The starting design is an antibody Fv directed at a glutaredoxin domain-containing protein from Saccharomycetales. Its heavy and light chains are called HC and LC, and residues are numbered sequentially along each chain.

Target: MASVTYLKKAQAYIDNNQYFAISKSWCPDCHYLVAILKKYGVLNKFEILELDKLKDQKEAFELEKAFTQLSGRKWVPTIWANGKYFGTEQDLKKYESLDQTEEIFKKNGLL

Starting design: VH: QVQLVQSGAEVKKPGASVKVSCKASGYTFRYYMMHWVRQAPGQGLEWMGYIDPFRDEIKYNEKFKGKATMTSDTSASTAYMELSSLRSDDTAVYYCARQGDKVISLAYWGQGTTVTVSS VL: DIVMTQSPSTLSASVGDRVTITCKASQSIFIDVAWYQQKPGKAPKLLISDADDLESGVPSRFSGSGSGTEFTLTISSLQPDDFATYFCQQSLLLSYTFGQGTKLEIK

Backbone model:
């Protein structure tokens, strides 16, 4: 269970950024996210929080627990759009394989 | 199925240079950091640094700055480590190693390249 | 620079023994610790990540614990295949340091 303090902090990231993701700078799945966002020219619209780069790693751990509770899964990258859970890089892989990514990005106001 | 295959053993004289290669297969090369680790005879492991082809970042252990130069060729899925101005105390086994998929720990290792520096 | 100090440097034990190896960090590294096994003439093998996370394919008799500055590797019932040198490693902020190693020998 994440503390109320960190739940509020995590929710603020989600609420204050139209397109938001948690990430780790070394994670290859997060690299896939960045590559897809670049492919569609929308990387600049995202706030991407690199949890491993936060100065206080105990706080980063607690914050990751909070994001996990909000999404229902401990995973990077995890994406929120318009204040709502969007998905992970696995969802983007599926959309790419089905040629659905542009349609879904338009639906969410990214394109 | 991840494989890291290093170039063969080298014997060098003091003052020479050597370039060790590490050919990777079984994964998307540019998405993963590649590390170099040395082990002098009878000694422990020393981290030398990493090259990150995704972020175009190289980080050296301060001890090896000016001694080691790390590069990579993404099209060949190959990382390189060059040692300059070799001395006898550069004699060691040099490993390349790759991070795990969900851990930064060194999950995959090359077989090692023995570099011997003798006069 | 973060120094990782292992103890003991050499450990003699018999098959079936419970063995504990300790690693101390010179400053808090939270849980950013890995453990490796190395046999003579071979590359190290990753056993544990993030202080206590057992790597796939590693026997369940291996376990890790700790946070902050003190970490342990435990082998619950020593097998003949476990006689090797063990290294801890910290990776805080992608700056890596190995401990000096612990040689586990047959008593």
């Amino acid at each position: 269970m994440a503390s109320v303090t960190y739940l509020k902090k995590a929710q603020a990231y989600i609420d204050n950024n139209q397109y938001f993701a948690i990430s780790k700078s070394w994670c290859p799945d997060c690299h896939y996210l960045v590559a897809i966002l670049k492919k569609y020219g929308v990387l600049n619209k995202f706030e991407i929080l690199e949890l491993d780069k936060l100065k206080d790693q105990k706080e980063a751990f607690e914050l990751e627990k909070a994001f996990t509770q909000l999404s229902g899964r401990k995973w990077v990258p995890t994406i929120w759009a318009n204040g709502k859970y969007f998905g992970t890089e696995q969802d983007l892989k599926k959309y790419e394989s089905l040629d659905q990514t542009e349609e879904i990005f338009k639906k969410n106001g990214l394109l | 199925q991840v494989q890291l295959v290093q170039s063969g053993a080298e014997v060098k004289k003091p003052g020479a240079s050597v370039k060790v290669s590490c050919k990777a297969s079984g994964y998307t090369f540019r998405y993963y950091m590649m590390h170099w680790v040395r082990q002098a005879p009878g000694q422990g492991l020393e981290w030398m640094g990493y090259i990150d082809p995704f972020r175009d970042e190289i980080k050296y252990n301060e001890k090896f700055k000016g001694k080691a130069t790390m590069t990579s060729d993404t099209s060949a899925s190959t990382a390189y480590m060059e040692l300059s101005s070799l001395r006898s105390d550069d004699t060691a086994v040099y490993y390349c190693a790759r991070q795990g998929d969900k851990v930064i720990s060194l999950a995959y290792w090359g077989q090692g390249t023995t570099v011997t520096v003798s006069s | 620079d973060i120094v990782m100090t292992q103890s003991p440097s050499t450990l003699s034990a018999s098959v079936g023994d419970r063995v504990t190896i300790t690693c101390k960090a010179s400053q808090s590294i939270f849980i950013d610790v890995a453990w490796y096994q190395q046999k003579p003439g071979k590359a190290p093998k990753l056993l544990i990540s993030d202080a206590d996370d057992l790597e796939s394919g590693v026997p369940s008799r291996f376990s890790g614990s700790g946070s902050g500055t003190e970490f342990t590797l435990t082998i619950s019932s020593l097998q003949p295949d476990d006689f090797a040198t063990y290294f801890c490693q910290q990776s805080l902020l992608l700056s890596y340091t190995f401990g000096q190693g612990t040689k586990l020998e047959i008593k």

Every structure and every effect on binding described here is a computational prediction, not a measurement.

The HC supplies most of the interface. Tyr31 and Tyr32 in its CDR-H1 and Phe54 in its CDR-H2 lie against a helical stretch of the target that includes Pro28, His31 and Val34. In CDR-H3, HC Gln99 and Ile104 meet target Trp26, a loop residue. Salt bridges join HC Arg55 to target Glu50 and HC Lys102 to target Asp29. LC Phe30, in CDR-L1, rests on another helical patch at target Lys58 and Phe61.

## Candidate 1: HC 54

HC p.Phe54Tyr adds a hydroxyl to the ring that lies against target His31 and Val34. With it, the binder is predicted to bind far less tightly. No reliable pose emerges, so the cause is uncertain, though the site may lack room or a partner for the hydroxyl. The starting sequence remains the working design.

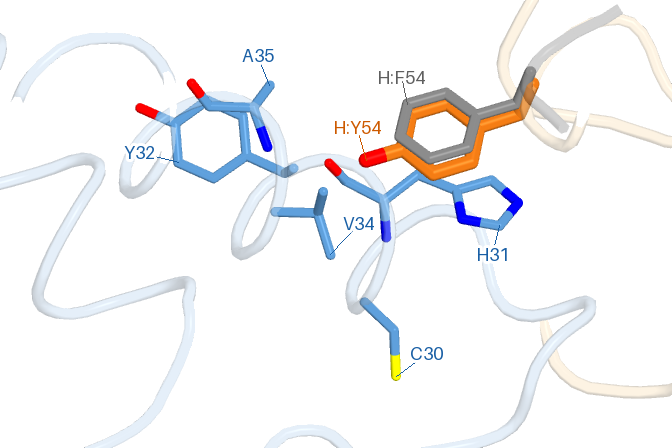
HC p.Phe54Tyr laid onto the earlier pose, with the old side chain gray, the new one orange and target residues, including His31 and Val34, blue. In every panel, a dashed line is a polar contact in that particular model; the text counts only contacts that most of the models share.

## Candidate 2: HC 31

HC p.Tyr31Arg replaces a ring that contacts target Pro28, His31 and Tyr32 with a flexible, positive side chain. The substitution is computed to be strongly affinity-reducing and is dropped. The binder cannot be placed with confidence; arginine probably makes a poor stand-in for a flat surface among those target rings.

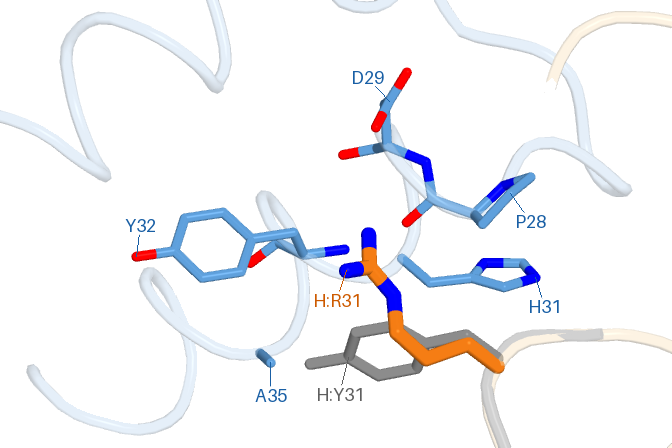
HC p.Tyr31Arg laid onto the earlier pose, near target Pro28, His31 and Tyr32.

## Candidate 3: HC 31

HC p.Tyr31Asn swaps the same ring for a small, neutral amide. Modelled binding moves sharply downward, again without a dependable pose. Since charged and neutral replacements both suffer, the likely common cause is lost aromatic packing. Tyrosine stays.

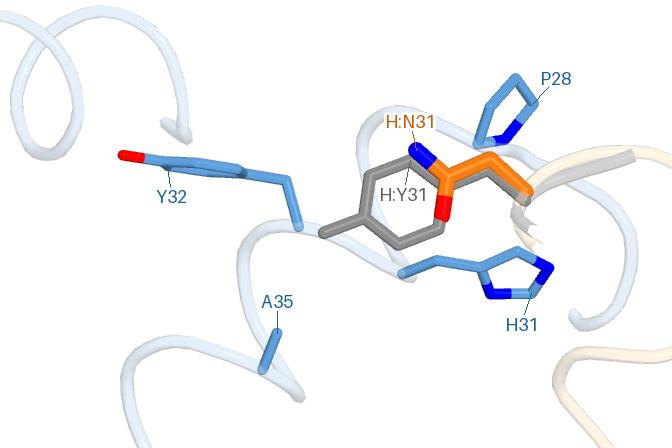
HC p.Tyr31Asn laid onto the earlier pose, near target Pro28, His31 and Tyr32.

## Candidate 4: LC 93

LC p.Leu93Asn changes a CDR-L3 leucine that only grazes target Asp52 and Leu54. With it, the binder is predicted to bind more tightly, and this becomes the working design. The asparagine makes no lasting contact with the target, so contacts do not explain the gain. A polar group may simply suit this edge of the interface.

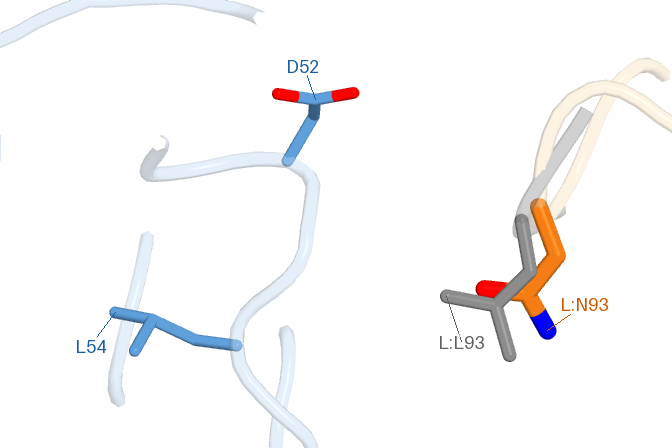
LC p.Leu93Asn beside target Asp52 and Leu54.

## Candidate 5: HC 33

HC p.Met33Trp enlarges a CDR-H1 residue that just brushes target Trp26. The computed classification is affinity-neutral, and methionine is retained. The indole settles against target Ser25 and Trp26, the HC Tyr31 backbone hydrogen-bonds to target His31, and HC Glu57 forms a salt bridge with target Lys53. However, HC Arg55 loses its hydrogen bond to the target Ser25 backbone and sits near the like charge of that lysine. Gains and costs plausibly cancel.

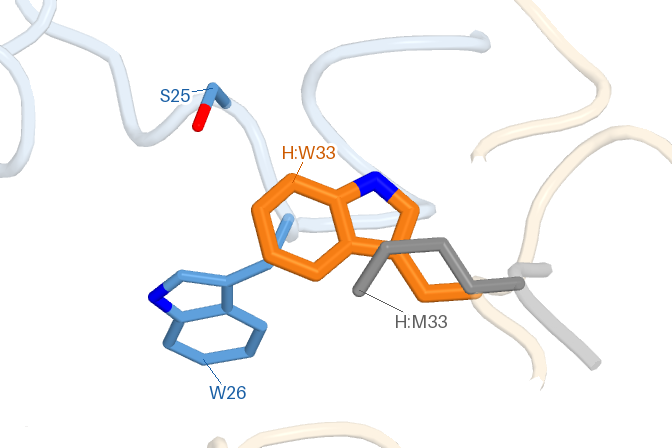
HC p.Met33Trp beside target Ser25 and Trp26.

## Candidate 6: HC 55

HC p.Arg55Glu reverses a charge in CDR-H2. In the working design, the arginine pairs with Glu50 on a target strand, leans on target Ser25 and hydrogen-bonds to its backbone. Predicted binding moves downward, so arginine stays. Glutamate finds no steady partner and is probably repelled by target Glu50. New packing between LC Ile31 and target Phe61 does not appear to compensate.

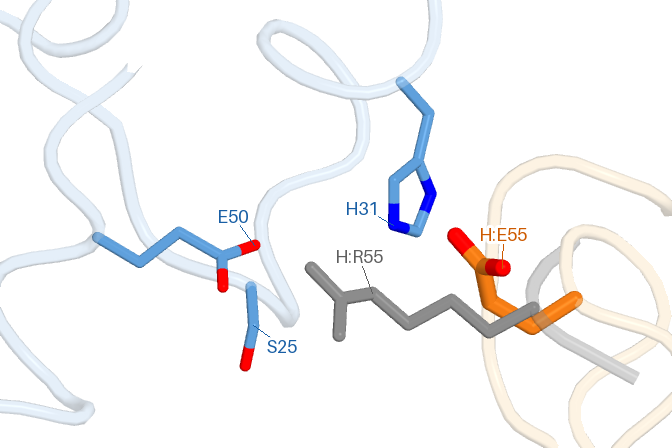
HC p.Arg55Glu with target Ser25, His31 and Glu50.

## Candidate 7: HC 102

HC p.Lys102Arg keeps the charge of a CDR-H3 residue that pairs with target Asp29, lies against Trp75 and hydrogen-bonds to the Val76 backbone. With it, the binder is expected to bind more tightly, and the substitution joins the working design. Arginine makes the same contacts, while HC Arg55 loses its hydrogen bond to target Ser25. No new contact accounts for the gain, but the flat guanidinium group may engage both carboxylate and indole with better geometry.

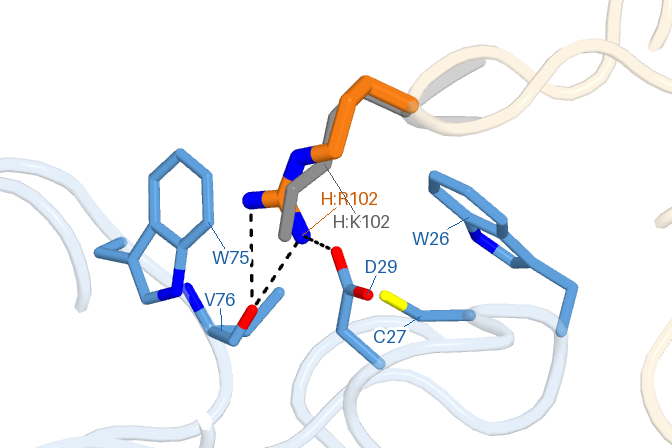
HC p.Lys102Arg with target Asp29, Trp75 and Val76.

## Candidate 8: LC 30

LC p.Phe30Trp enlarges the ring that now rests on target Phe61. It is classed as affinity-reducing in the prediction and is set aside. Tryptophan reaches target Lys58 as well as Phe61, so the contacts alone do not explain the loss. Its bulk may fit awkwardly against the helix.

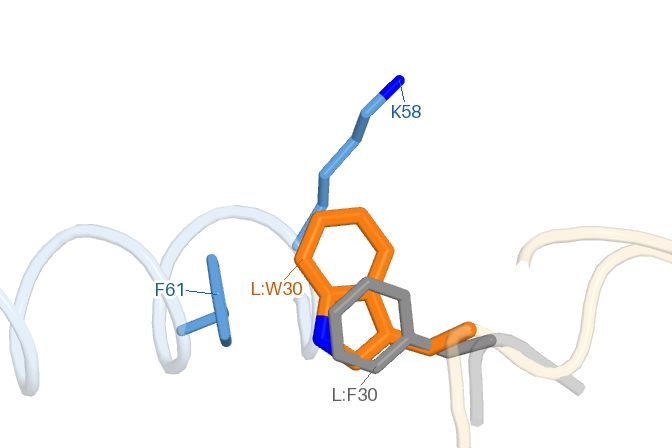
LC p.Phe30Trp beside target Lys58 and Phe61.

## Candidate 9: HC 55

HC p.Arg55Ser shortens the residue that touches target Ser25 and pairs with Glu50. Relative to the working design, modelled binding declines, and the substitution is dropped. Serine holds no stable contact with the target. This suggests that losing the arginine's interactions is costly even without adding a repulsive charge.

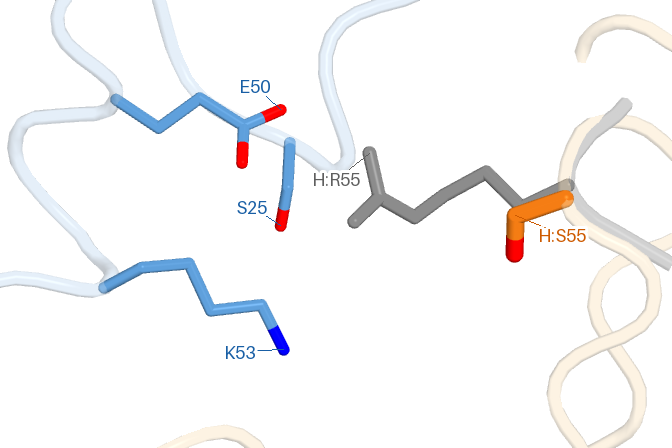
HC p.Arg55Ser with target Ser25, Glu50 and Lys53.

## Candidate 10: HC 55, 99 and 104

HC p.Arg55Ile + p.Gln99Met + p.Ile104Pro replaces that same arginine, a glutamine hydrogen-bonded to the target Trp26 backbone, and an isoleucine resting against that tryptophan. With these, the binder is predicted to bind less tightly, and the set is not adopted.

HC Ile55 has no steady target contact, Met99 trades the hydrogen bond for packing, and Pro104 still meets target Trp26. Elsewhere, HC Tyr31 gains a backbone hydrogen bond to target His31, HC Glu57 pairs with target Lys53, and LC Phe30 reaches target Gln57. The lost bridge to target Glu50 is a plausible cause, though the effects cannot be separated.

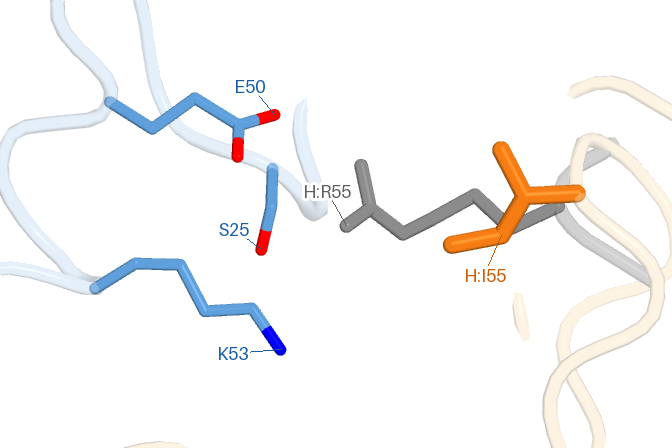
HC p.Arg55Ile with target Ser25, Glu50 and Lys53.

## Candidate 11: HC 33

HC p.Met33Val puts a short, branched side chain where methionine skims target Trp26. The computed verdict is affinity-reducing, so the working design is unchanged. Valine makes no persistent target contact, suggesting that this position needs enough length to reach the loop.

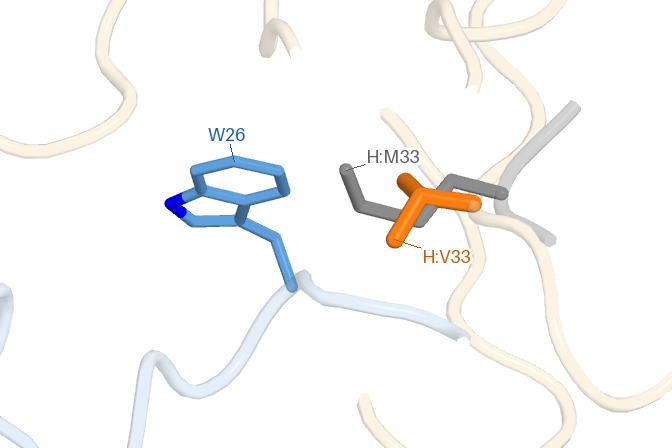
HC p.Met33Val beside target Trp26.

## Candidate 12: HC 102

HC p.Arg102Trp places a large aromatic group where arginine engages target Asp29, Trp75 and Val76. Predicted binding falls steeply, and arginine is kept. Packing against target Trp75 survives, but the salt bridge and backbone hydrogen bond vanish. Ring contact apparently cannot replace these polar interactions.

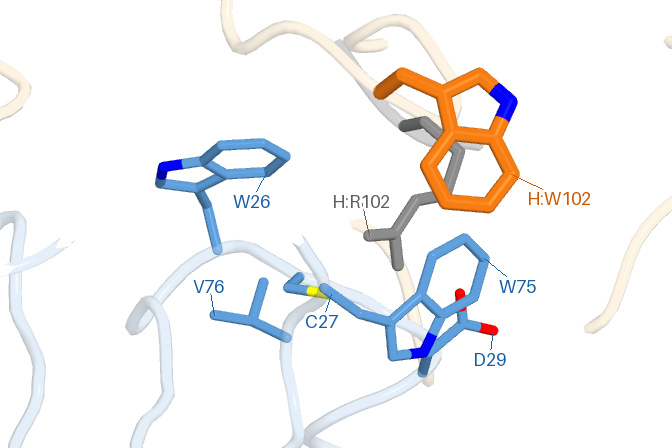
HC p.Arg102Trp with target Asp29, Trp75 and Val76.

## Candidate 13: HC 54

HC p.Phe54Leu removes the ring spanning target His31 and Val34 while keeping the position hydrophobic. With it, the binder is expected to bind much less tightly, so phenylalanine stays. Leucine touches target His31 but no longer Val34. Shape and reach therefore seem to matter here as well as hydrophobicity.

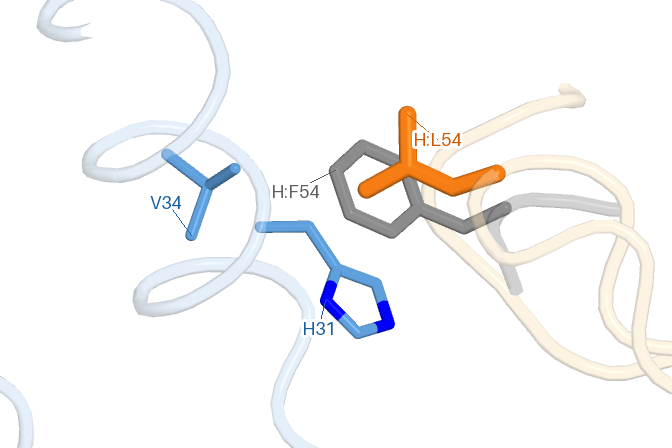
HC p.Phe54Leu beside target His31 and Val34.

## Candidate 14: HC 102

HC p.Arg102His offers a smaller, polar ring in place of the arginine held by target Asp29, Trp75 and Val76. It is predicted to be affinity-reducing and is not carried forward. Only the contact with target Trp75 remains. Histidine is short and mostly uncharged at neutral pH, which probably leaves it unable to pair with the aspartate. HC Arg55 regains its hydrogen bond to target Ser25, seemingly too little to offset this.

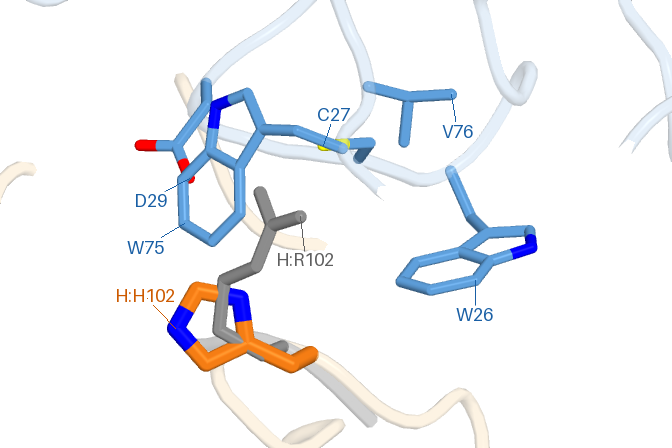
HC p.Arg102His with target Asp29, Trp75 and Val76.

## Candidate 15: HC 32, 54 and 101

HC p.Tyr32Asp + p.Phe54His + p.Asp101Tyr alters each HC CDR. The tyrosine sits against target Pro28, the phenylalanine against His31 and Val34, and the aspartate lightly touches Trp26 and Pro28. Modelled binding moves far downward, and the set is discarded.

HC Asp32 and His54 keep their predecessors' partners, and HC Tyr101 hydrogen-bonds to target Asp29. HC Tyr31 also adds its backbone bond to target His31, and HC Gln99 packs against target Trp26. These contacts do not explain the drop. Putting more polar groups against proline and valine may carry a desolvation cost, but no single substitution can be blamed.

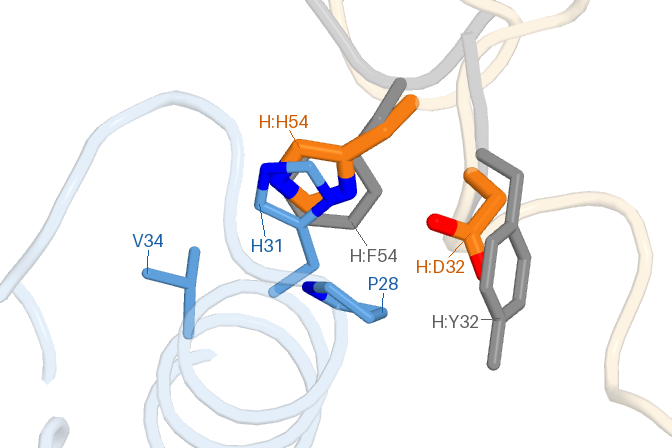
HC p.Tyr32Asp + p.Phe54His with target Pro28, His31 and Val34.

## Candidate 16: HC 54, 99 and 102

HC p.Phe54Thr + p.Gln99Trp + p.Arg102Met changes the ring on target His31 and Val34, the amide bonded to target Trp26, and the arginine at target Asp29, Trp75 and Val76. The combination is computed to be severely affinity-reducing and is rejected. No trustworthy pose is available to inspect. Removing both the ring and the positive charge is a likely cause, given the single substitutions at those positions; the new tryptophan's effect is unknown.

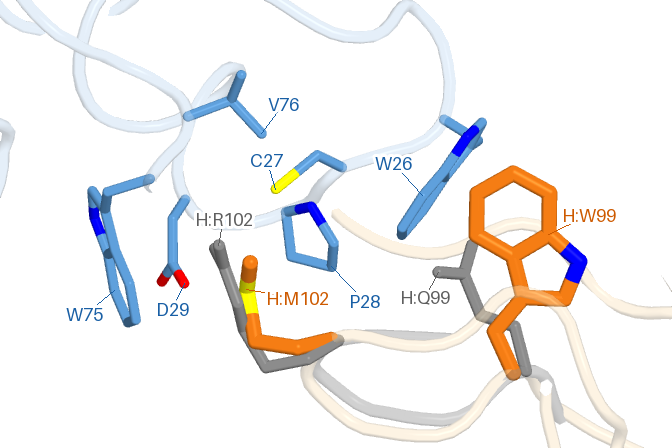
HC p.Gln99Trp + p.Arg102Met laid onto the earlier pose, near target Trp26, Asp29 and Trp75.

## Candidate 17: HC 54, 55 and 103

HC p.Phe54Met + p.Arg55Lys + p.Val103Ile replaces the ring on target His31 and Val34, the arginine at target Ser25 and Glu50, and a CDR-H3 valine that grazes target Trp26. Predicted binding drops a long way, leaving the working design as it is.

HC Lys55 preserves the salt bridge and packing and adds a hydrogen bond to the target Ser25 backbone, while HC Ile103 stays marginal. HC Met54, like leucine, misses target Val34. That makes it the main suspect, although it is not tested alone.

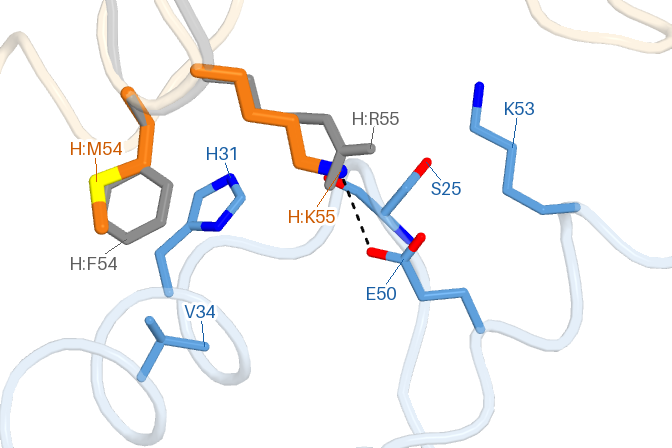
HC p.Phe54Met + p.Arg55Lys with target Ser25, His31, Val34 and Glu50.

## Candidate 18: HC 33 and 104, LC 30

HC p.Met33Trp + HC p.Ile104Pro + LC p.Phe30Ile involves both chains. The methionine brushes target Trp26, the isoleucine rests against it, and the phenylalanine contacts target Phe61. Modelled binding moves upward, and all three enter the working design.

HC Trp33 covers target Ser25 and Trp26, while HC Pro104 and now Gln99 also pack against Trp26. LC Ile30 fits against target Gln57, Lys58 and Phe61. HC Tyr31 gains its backbone bond to target His31 and HC Glu57 its bridge to target Lys53, though HC Arg55 leaves target Ser25. A snugger fit at both loop and helix may be responsible. Credit belongs to the set, since HC Trp33 alone is predicted to be neutral in an earlier background and the others are never isolated.

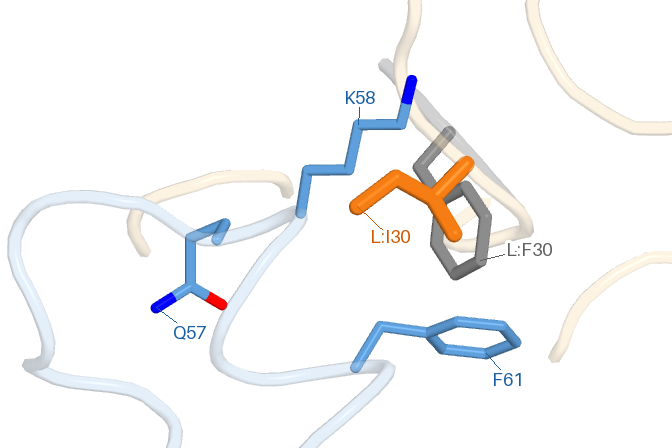
LC p.Phe30Ile beside target Gln57, Lys58 and Phe61.

## What the target wants

Candidate 18 is the best design overall and is predicted to bind far more tightly than the start. It carries HC p.Met33Trp + p.Lys102Arg + p.Ile104Pro and LC p.Phe30Ile + p.Leu93Asn.

Final design: VH: QVQLVQSGAEVKKPGASVKVSCKASGYTFRYYWMHWVRQAPGQGLEWMGYIDPFRDEIKYNEKFKGKATMTSDTSASTAYMELSSLRSDDTAVYYCARQGDRVPSLAYWGQGTTVTVSS VL: DIVMTQSPSTLSASVGDRVTITCKASQSIIIDVAWYQQKPGKAPKLLISDADDLESGVPSRFSGSGSGTEFTLTISSLQPDDFATYFCQQSLNLSYTFGQGTKLEIK

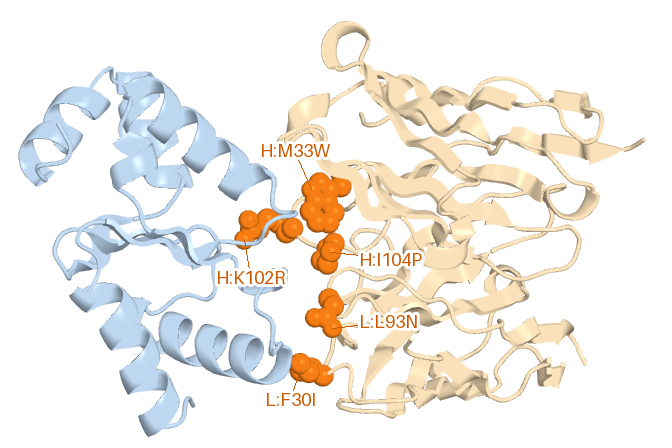
The whole final complex, with the target pale blue, the binder pale orange and side chains that differ from the start as orange spheres.

The predictions favor aromatic side chains against the target helix around Pro28, His31 and Val34, specifically tyrosine at HC 31 and phenylalanine at HC 54. They also favor long, positive side chains at HC 55 and HC 102, facing target Glu50 and Asp29, with arginine preferred to lysine at HC 102. Tryptophan at HC 33 and proline at HC 104 around target Trp26 are favored as a set with isoleucine at LC 30, while HC Gln99 keeps its hydrogen bond to the target backbone. At the rim, LC 93 does better as asparagine than as leucine.

The predictions argue against replacing HC Tyr31 or Phe54, even with a close relative in the latter case, and against removing either positive charge. Shortening HC 33 to valine and enlarging LC 30 to tryptophan are also disfavored.